# Fitting an antibody to a CHC2 zinc finger protein

This site asks a binder to cover exposed aromatic and aliphatic side chains while still satisfying the histidines and charged groups scattered among them. Burying the first kind usually pays, but burying the second without a partner carries a cost. The target is a CHC2 zinc finger domain-containing protein from Xanthomonadales, and the binder is an antibody Fv.

Target sequence: MAKSTPSTLPRNWRKRLPHAGDYYHRHVEKLSPPNASGNASGCCPFHTDRAPSLSVQLDGRGLFKCHGCGEHGDLIQFHMTLTGLSFARAVRDLMSTRS

Starting antibody: VH: EVQLVESGGGLVKPGGSLKLSCAASGFDFDDATTSWVRQSPEKRLEWVAEVNPAFGEEYYPDTLTGRFTISRDNAKNTLYLEMTSLRSEDTAMYYCASRDYDIDYWGQGTLVTVSA VL: DIVMTQSPSSLAVSVGEKVTMSCRSSQSLLLERAKNNNLAWFQQKPGQSPKMLIYWASNRASGVPDRFTGSGSGTDFTLTISSVQAEDLAVYYCKQRSSKSTFGGGTKLEIK

In silico complex, binder last:
């Protein structure tokens, strides 16, 4: 889901997001190497899942989908779902060096 | 300003077909999860189709699989719902909806009436 | 499918009164490690399309007045309007997204 820039974010916020691969390697357990299409699998953090049911793109927007629970979106949506933050707060959190 | 404008509704006989359109503007349509939700005359809301741009996947309730097809034309910023083998139970207001992270947008709806 | 059950089906109150309505799901809506609940509340005023009021059970959507409060976790959820206004005349729906999304049957709020 895309949206116009909220007034509380810098206009270049999209360029200040972390690399999707770096983010997912940090937050997804049992993350596989990417396939030929650039997609990897891993364990979804949003439901009790010991087998990989989460698919993620390790570059670009970092699109994800869980085949077990149905959660999906891009890197920002993943972070919002994981943290419970609003869009603007999640983007600020991602732009910080700790992401 | 975000807008979703549905069109293509109308009166159709049982067994007939109809294709609905939803013109989208004011957001990045290519990257948005978009769906069709219908509301019966009894005001019950039911999700009927969704397309997830993440992996290009289309989702339907089990009861509607095979009769309804959702599709997108990203060049025209338009979402479609093709409905076939229509029944009286399909009579409803059909809404186009889009999820924009922590905001949902809904169109005004287009009325489909299935009647002999 | 996850069944969403709302109660009461309708109620009538005077302006300024407190309103509480309930939504139950047949399965837990708790997102494990995130500790969020995948439950939203929608308002549909007469002649209008639905509008999201609350997401993740308790987060107010942008522009939603403070009098609207969502609460609950797991399978039991509540929407509260602390001091009803005339413009709150609507049907209120809960919706879950932990699986194929489903809606509750709605609670119709009338103003006496």
């Amino acid at each position: 889901m895309a949206k116009s820039t909220p007034s509380t974010l810098p206009r270049n916020w999209r360029k200040r997001l972390p690399h999707a691969g770096d983010y997912y390697h940090r937050h997804v357990e049992k993350l596989s190497p990417p396939n030929a299409s650039g997609n990897a699998s891993g364990c979804c953090p949003f439901h009790t899942d010991r087998a990989p049911s989460l698919s993620v793109q390790l570059d670009g927007r970092g699109l994800f989908k869980c085949h077990g629970c149905g959660e999906h979106g891009d890197l920002i949506q993943f972070h919002m779902t994981l943290t419970g933050l609003s869009f603007a707060r999640a983007v600020r959190d991602l732009m910080s060096t700790r992401s | 300003e975000v807008q979703l404008v549905e069109s293509g509704g109308g009166l159709v006989k049982p067994g007939g077909s109809l294709k609905l359109s939803c013109a989208a503007s004011g957001f990045d349509f290519d990257d948005a999860t978009t769906s069709w939700v219908r509301q019966s005359p009894e005001k019950r809301l039911e999700w009927v189709a969704e397309v997830n741009p993440a992996f290009g996947e289309e989702y339907y309730p089990d009861t509607l699989t095979g009769r309804f097809t959702i599709s997108r034309d990203n060049a025209k910023n338009t979402l479609y719902l093709e409905m076939t083998s229509l029944r009286s139970e399909d009579t409803a207001m059909y809404y186009c909806a889009s999820r924009d992270y922590d905001i949902d947008y809904w169109g005004q709806g287009t009325l489909v009436t299935v009647s002999a | 499918d996850i069944v969403m059950t709302q109660s009461p089906s309708s109620l009538a109150v005077s302006v300024g009164e407190k309103v509480t309505m309930s939504c139950r799901s047949s399965q837990s809506l708790l997102l494990e490690r995130a500790k969020n609940n995948n439950l939203a509340w929608f308002q549909q005023k007469p002649g209008q399309s639905p509008k999201m009021l609350i997401y993740w059970a308790s987060n107010r959507a942008s522009g939603v007045p403070d009098r609207f409060t969502g609460s609950g976790s797991g399978t039991d959820f509540t929407l509260t309007i602390s001091s009803v206004q005339a413009e709150d005349l609507a049907v209120y729906y809960c919706k879950q997204r932990s699986s194929k999304s489903t809606f509750g049957g709605g609670t119709k709020l009338e103003i006496k």

All structures and binding effects here are computed, not measured, and may be mistaken. Antibody residues are marked HC or LC for the heavy or light chain, and unmarked residues belong to the target. Numbering runs sequentially along each chain. Each mutant is built on, and compared with, the best design so far, called the template.

## 1. HC Tyr101 and LC Ser98

For leucine in place of HC Tyr101 and alanine in place of LC Ser98, the predicted verdict is strongly detrimental. The tyrosine, in CDR-H3, hydrogen-bonds to Asp74 and lies against Ile76, Gln77, Met80, Phe87 and the target's N-terminus, whereas the CDR-L3 serine only grazes Cys69. The mutant cannot be placed reliably. Leucine's lack of a ring and hydroxyl is the likelier cause, and we keep the starting design.

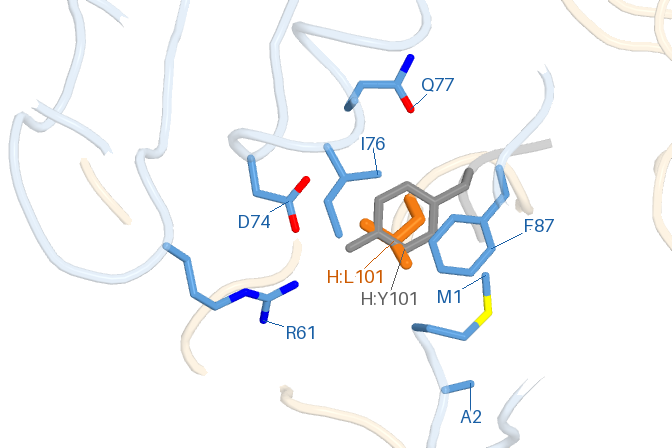
Leucine (orange) in place of HC Tyr101 (gray), with target residues in blue, including Asp74, Ile76, Gln77 and Phe87. Here and below, any dashes link polar atoms that lie close in one sampled model; the text goes by what most predictions agree on, which may be fewer bonds.

## 2. HC Arg99 and LC Tyr55

Bearing serine in place of HC Arg99 and phenylalanine in place of LC Tyr55, the antibody is predicted to bind less strongly. The CDR-H3 arginine hydrogen-bonds to the side chain and backbone of His72, which serine seems too short to reach. The framework tyrosine's faint contact with Ser86 also goes, as does the packing of LC Glu32 against Phe46. Neither change is kept.

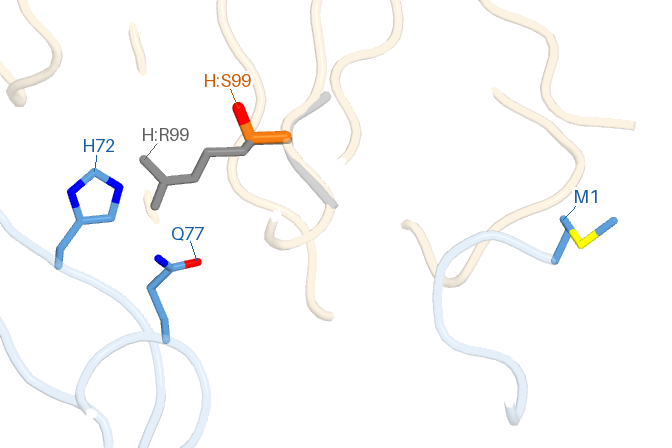
Serine in place of HC Arg99, with target Met1, His72 and Gln77.

## 3. HC Asn52 and LC Glu32

Applied to the template, arginine in place of HC Asn52 and aspartate in place of LC Glu32 favor predicted binding. In CDR-H2, asparagine merely rests against His72, while arginine adds a hydrogen bond. In CDR-L1, the shorter aspartate keeps the contacts with Phe46 and His47 but now bonds to the backbone of Thr48.

Elsewhere, LC Ala34 meets Phe46 and HC Phe55 trades Ser55 for His72, though HC Tyr59 lets go of Lys65. A closer fit in either loop could explain the gain. Both changes enter the template.

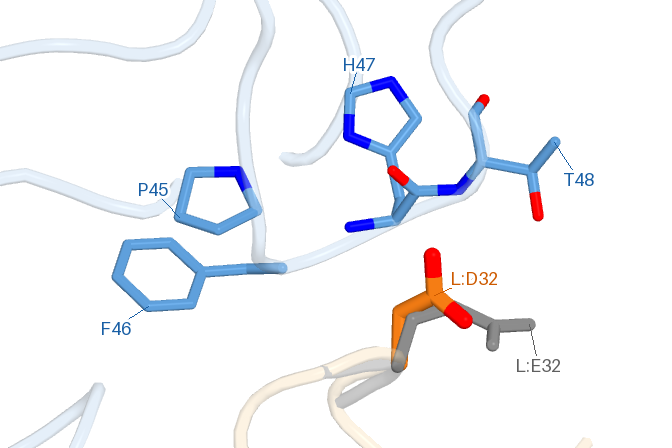
Aspartate in place of LC Glu32, with target Pro45, Phe46, His47 and Thr48.

## 4. HC Asp100, LC Ala34 and LC Asn38

If we introduce isoleucine in place of HC Asp100, valine in place of LC Ala34 and leucine in place of LC Asn38, we see tighter modelled binding. Valine brings more hydrocarbon to Phe46 and Leu82, the nonpolar patch that alanine already touches. The other changes surrender hydrogen bonds: isoleucine in CDR-H3 leaves the Lys3 backbone and finds no steady partner, and leucine in CDR-L1 swaps a bond to Glu71 for a light brush with Cys69 and Glu71.

The antibody also shifts, bringing HC Asp28 into a salt bridge with Arg14 and LC Leu31 onto Cys69. Better nonpolar burial is plausible, but cannot be separated from that movement. All three changes are carried forward.

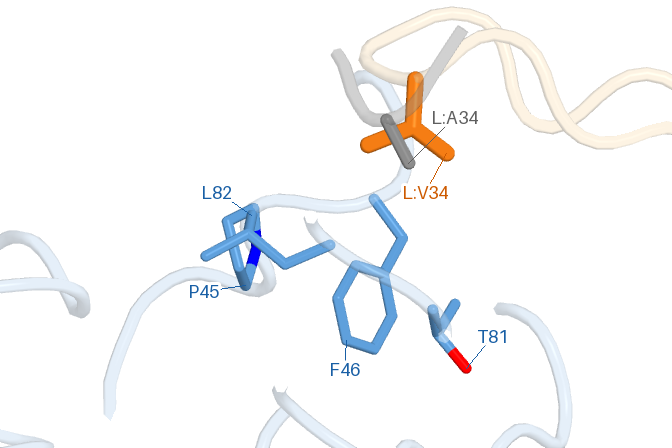
Valine in place of LC Ala34, with target Pro45, Phe46, Thr81 and Leu82.

## 5. HC Asp102 and LC Asn36

With glutamate in place of HC Asp102 and isoleucine in place of LC Asn36, computed affinity goes up. The longer CDR-H3 acid stays on Met80 and moves its hydrogen bond from the Phe87 backbone to Gln77. It comes close to the like charge of Glu71, which a new salt bridge from LC Arg97 to Glu71 may offset. In CDR-L1, isoleucine lies against the helical Thr81, where asparagine bonds to the backbone. Either change could supply the benefit, and the pair joins the template.

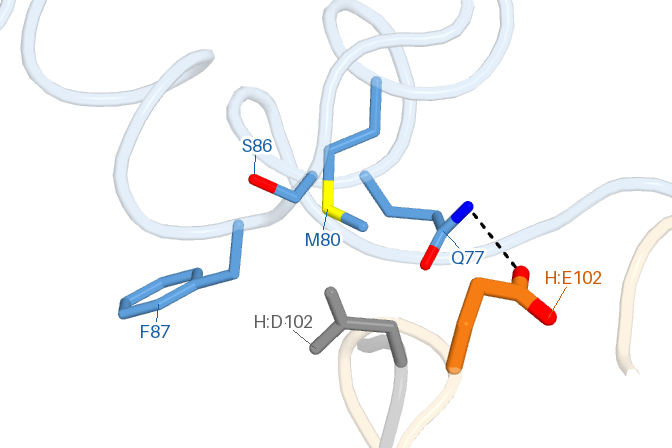
Glutamate in place of HC Asp102, with target Gln77, Met80, Ser86 and Phe87.

## 6. LC Leu31, LC Asp32 and LC Ser98

For serine in place of both LC Leu31 and LC Asp32, with asparagine in place of LC Ser98, the computed effect is severely detrimental. Leucine spans Phe46, Cys69 and Glu71, whereas its replacement offers only a hydrogen bond to the Phe46 backbone. The neighboring serine still bonds to Thr48 but no longer packs against it or His47, and asparagine just skims Cys69. Hydrogen bonds apparently cannot make up for the lost packing, so the template stands.

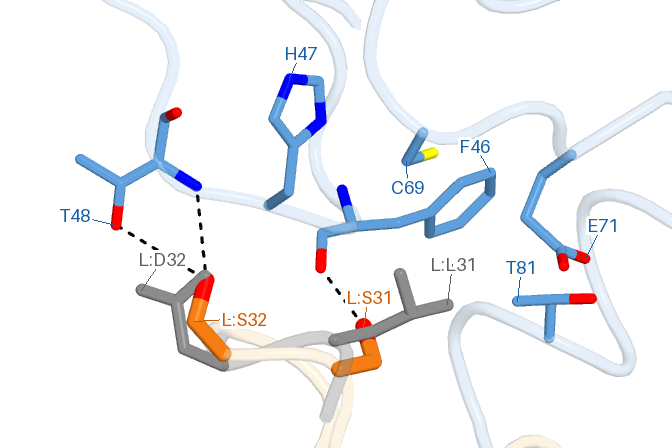
Serines in place of LC Leu31 and LC Asp32, with target Phe46, His47, Thr48, Cys69 and Glu71.

## 7. LC Leu31 and LC Asp32

Carrying glycine in place of LC Leu31 and serine in place of LC Asp32, the antibody is expected to bind less strongly. Glycine hardly reaches Phe46, while serine rests on Thr48 and bonds to the His47 backbone. Lost side-chain bulk again seems costly, though the contacts do not explain why this mutant suffers less than the previous one. We keep neither change.

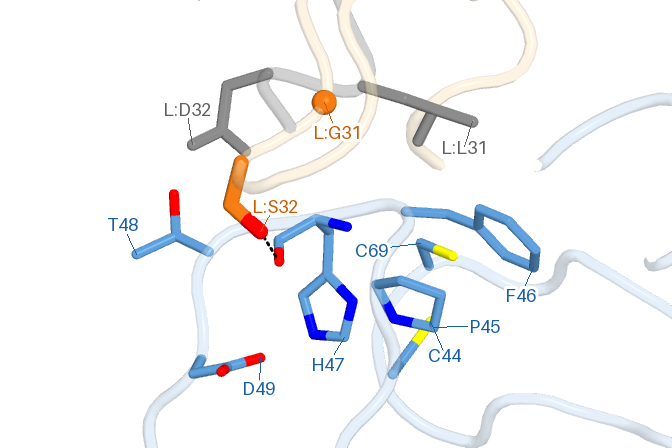
Glycine in place of LC Leu31 and serine in place of LC Asp32, with target Cys44 through Asp49 and Cys69.

## 8. HC Thr33, HC Phe55 and HC Tyr101

Arginine in place of HC Thr33, methionine in place of HC Phe55 and serine in place of HC Tyr101 together strongly disfavor predicted binding. All three heavy-chain loops are affected: in the template, threonine bonds to His72, phenylalanine covers Gln57 and Lys65, and tyrosine sits between Asp74 and Phe87. No dependable complex emerges. Losing the tyrosine is a reasonable suspect, but the other changes may contribute, and all are dropped.

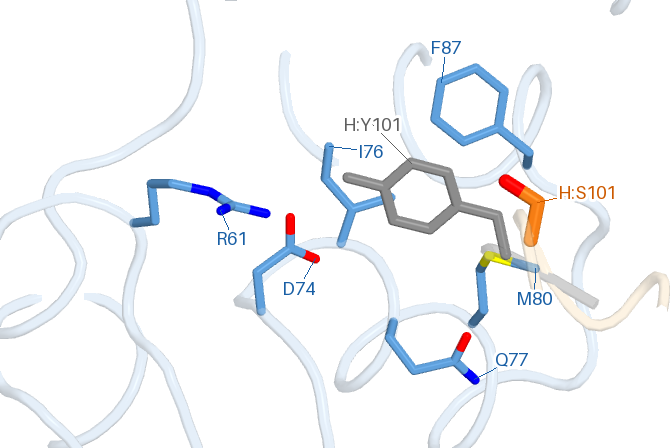
Serine in place of HC Tyr101, laid onto the template's pose, with target Asp74, Ile76, Gln77, Met80 and Phe87.

## 9. HC Asp31 and HC Tyr101

With asparagine in place of HC Asp31 and aspartate in place of HC Tyr101, this mutant falls far below the template in predicted binding. The CDR-H1 salt bridge to Arg61 disappears along with the tyrosine's contacts. The antibody settles differently, with asparagine against Leu9 and Phe87 and the new aspartate against Pro6, paired with Arg89. A carboxylate probably suits neither Asp74 nor the nonpolar surface beside it. The template is unchanged.

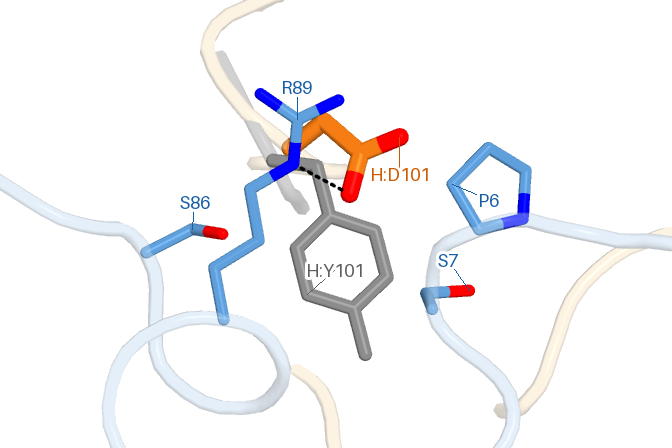
Aspartate in place of HC Tyr101, with the template laid onto the new pose beside target Pro6, Ser7, Ser86 and Arg89.

## 10. LC Arg33 and LC Arg97

If we put lysine in place of both LC Arg33 and LC Arg97, modelled binding stays about the same. In CDR-L1, lysine lies along Pro45, Phe46 and His47 and preserves the main-chain hydrogen bond to Phe46. In CDR-L3, it preserves the salt bridge to Glu71. A long, positive side chain seems sufficient at each position, but without a clear gain the arginines stay.

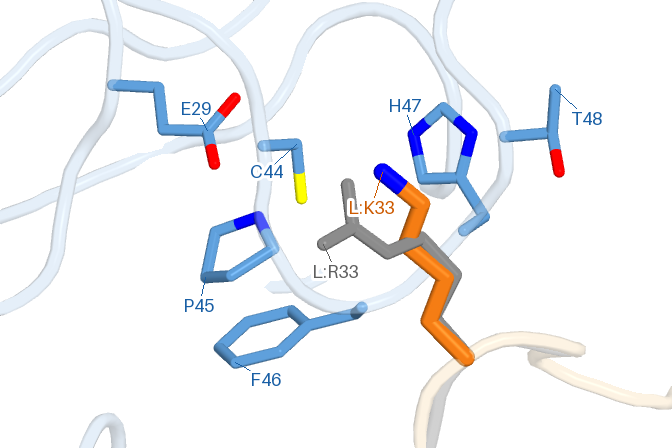
Lysine in place of LC Arg33, with target Glu29 and Cys44 through Thr48.

## 11. LC Leu38 and LC Tyr55

With phenylalanine in place of LC Leu38 and serine in place of LC Tyr55, predicted affinity goes down. Phenylalanine meets Glu71, as leucine does in the current template, but LC Leu31 loses its contact there. Serine gives up the tyrosine's slight touch on Ser86, and HC Glu102 turns from Gln77 and Glu71 toward Ser86 and Phe87. Crowding by the new ring or the space left by the old one could be responsible. Both changes are set aside.

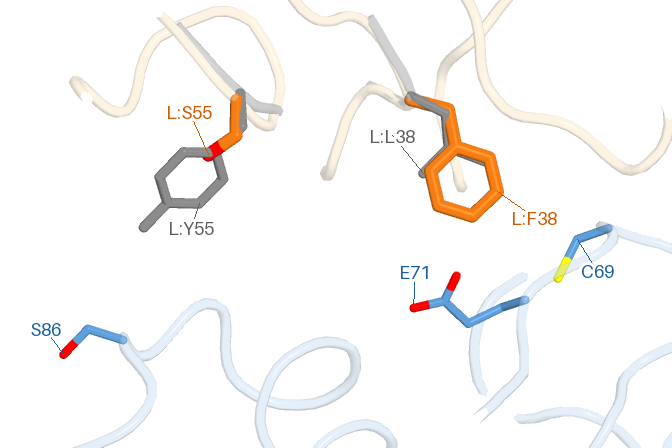
Phenylalanine in place of LC Leu38 and serine in place of LC Tyr55, with target Cys69, Glu71 and Ser86.

## 12. HC Glu50 and HC Tyr101

For threonine in place of HC Glu50 and phenylalanine in place of HC Tyr101, the prediction is a large loss of binding. Phenylalanine keeps the ring but lacks the hydroxyl that bonds to Asp74, and the mutant has no trustworthy placement. This suggests that the hydroxyl matters. The CDR-H2 glutamate only brushes His72, but it might support the antibody's own loops, so the cause remains open. We retain the template.

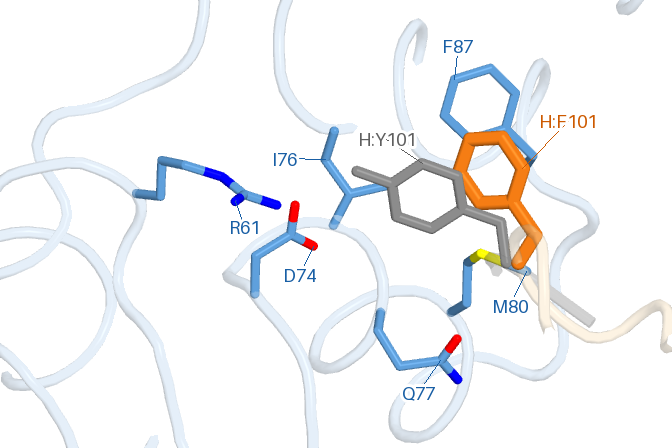
Phenylalanine in place of HC Tyr101, laid onto the template's pose, with target Asp74, Ile76, Gln77, Met80 and Phe87.

## 13. HC Thr33 and LC Ser98

Bearing aspartate in place of HC Thr33 and valine in place of LC Ser98, the antibody binds with essentially unchanged predicted strength. Aspartate takes over threonine's hydrogen bond to His72, and valine stays as marginal to Cys69 as serine. HC Phe55 gains contact with His72 while HC Asp28 loses Arg14, perhaps an even trade. Neither change is adopted.

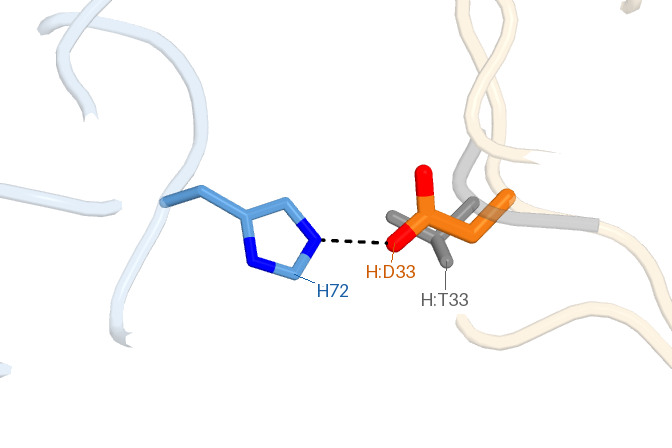
Aspartate in place of HC Thr33, with target His72.

## 14. HC Glu102 and LC Asp32

Applied to the template, tryptophan in place of HC Glu102 and glutamine in place of LC Asp32 disfavor computed binding. Tryptophan lies against Glu71 and Met80 and removes the close pair of negative charges, but the Gln77 hydrogen bond and the bridge from LC Arg97 to Glu71 vanish. Glutamine only grazes Phe46 and Thr48, losing aspartate's hydrogen bonds. These polar losses probably outweigh the added bulk, and the template stands.

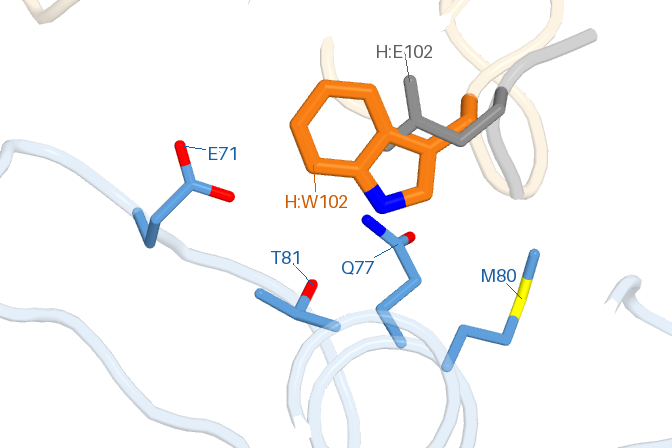
Tryptophan in place of HC Glu102, with target Glu71, Gln77, Met80 and Thr81.

## 15. HC Tyr101, LC Arg33 and LC Ser98

Carrying asparagine in place of HC Tyr101, serine in place of LC Arg33 and valine in place of LC Ser98, this mutant greatly underperforms the template in predicted binding. Its position on the target is unresolved. Since the valine is tolerated in mutant 13, suspicion falls on losing the tyrosine beside Asp74 and the arginine's long contact with Pro45 through His47. None of the changes is kept.

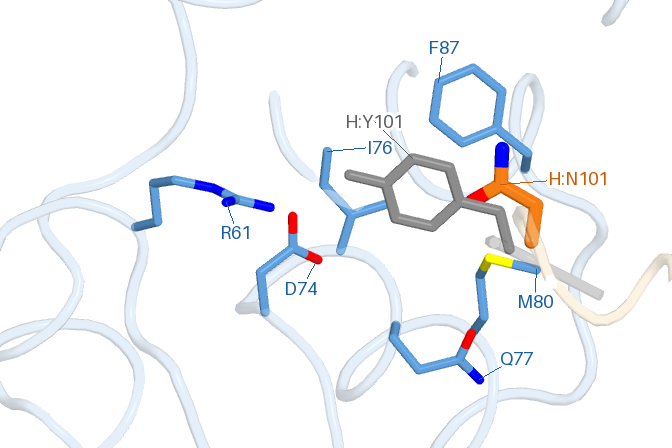
Asparagine in place of HC Tyr101, laid onto the template's pose, with target Asp74, Ile76, Gln77, Met80 and Phe87.

## What this target wants

The best design is mutant 5, which has a confidently modelled interface and is predicted to bind far better than the start. It accumulates HC Arg52, HC Ile100, HC Glu102, LC Asp32, LC Val34, LC Ile36 and LC Leu38.

Final antibody: VH: EVQLVESGGGLVKPGGSLKLSCAASGFDFDDATTSWVRQSPEKRLEWVAEVRPAFGEEYYPDTLTGRFTISRDNAKNTLYLEMTSLRSEDTAMYYCASRIYEIDYWGQGTLVTVSA VL: DIVMTQSPSSLAVSVGEKVTMSCRSSQSLLLDRVKINLLAWFQQKPGQSPKMLIYWASNRASGVPDRFTGSGSGTDFTLTISSVQAEDLAVYYCKQRSSKSTFGGGTKLEIK

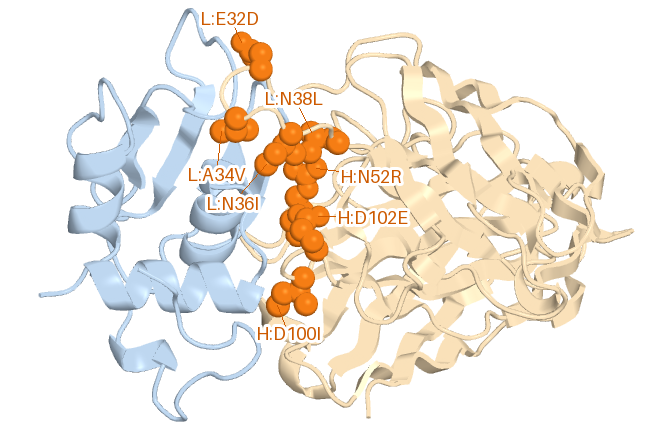
The final complex, with the target pale blue, the antibody pale orange and side chains that differ from the start as orange spheres.

The predictions most consistently favor keeping HC Tyr101, with its ring against Ile76, Met80 and Phe87 and its hydrogen bond to Asp74. Every mutant lacking it fares far worse, although each carries other changes too. Around it, they favor polar partners: HC Arg52, HC Arg99 and a small hydrogen-bonding residue at HC position 33 near His72, and HC Glu102 for Gln77. The best design also pairs heavy-chain acids with Arg14, Arg61 and Lys65.

On the light chain, they favor a short acid at position 32 for Thr48, and aliphatic side chains at 31, 34, 36 and 38 over Phe46, Cys69, Glu71, Thr81 and Leu82. Arginine or lysine serves at LC positions 33 and 97. With the caution that no change is tested alone, the predictions argue against trimming LC Leu31, replacing LC Tyr55, or putting large aromatic rings at LC position 38 or HC position 102.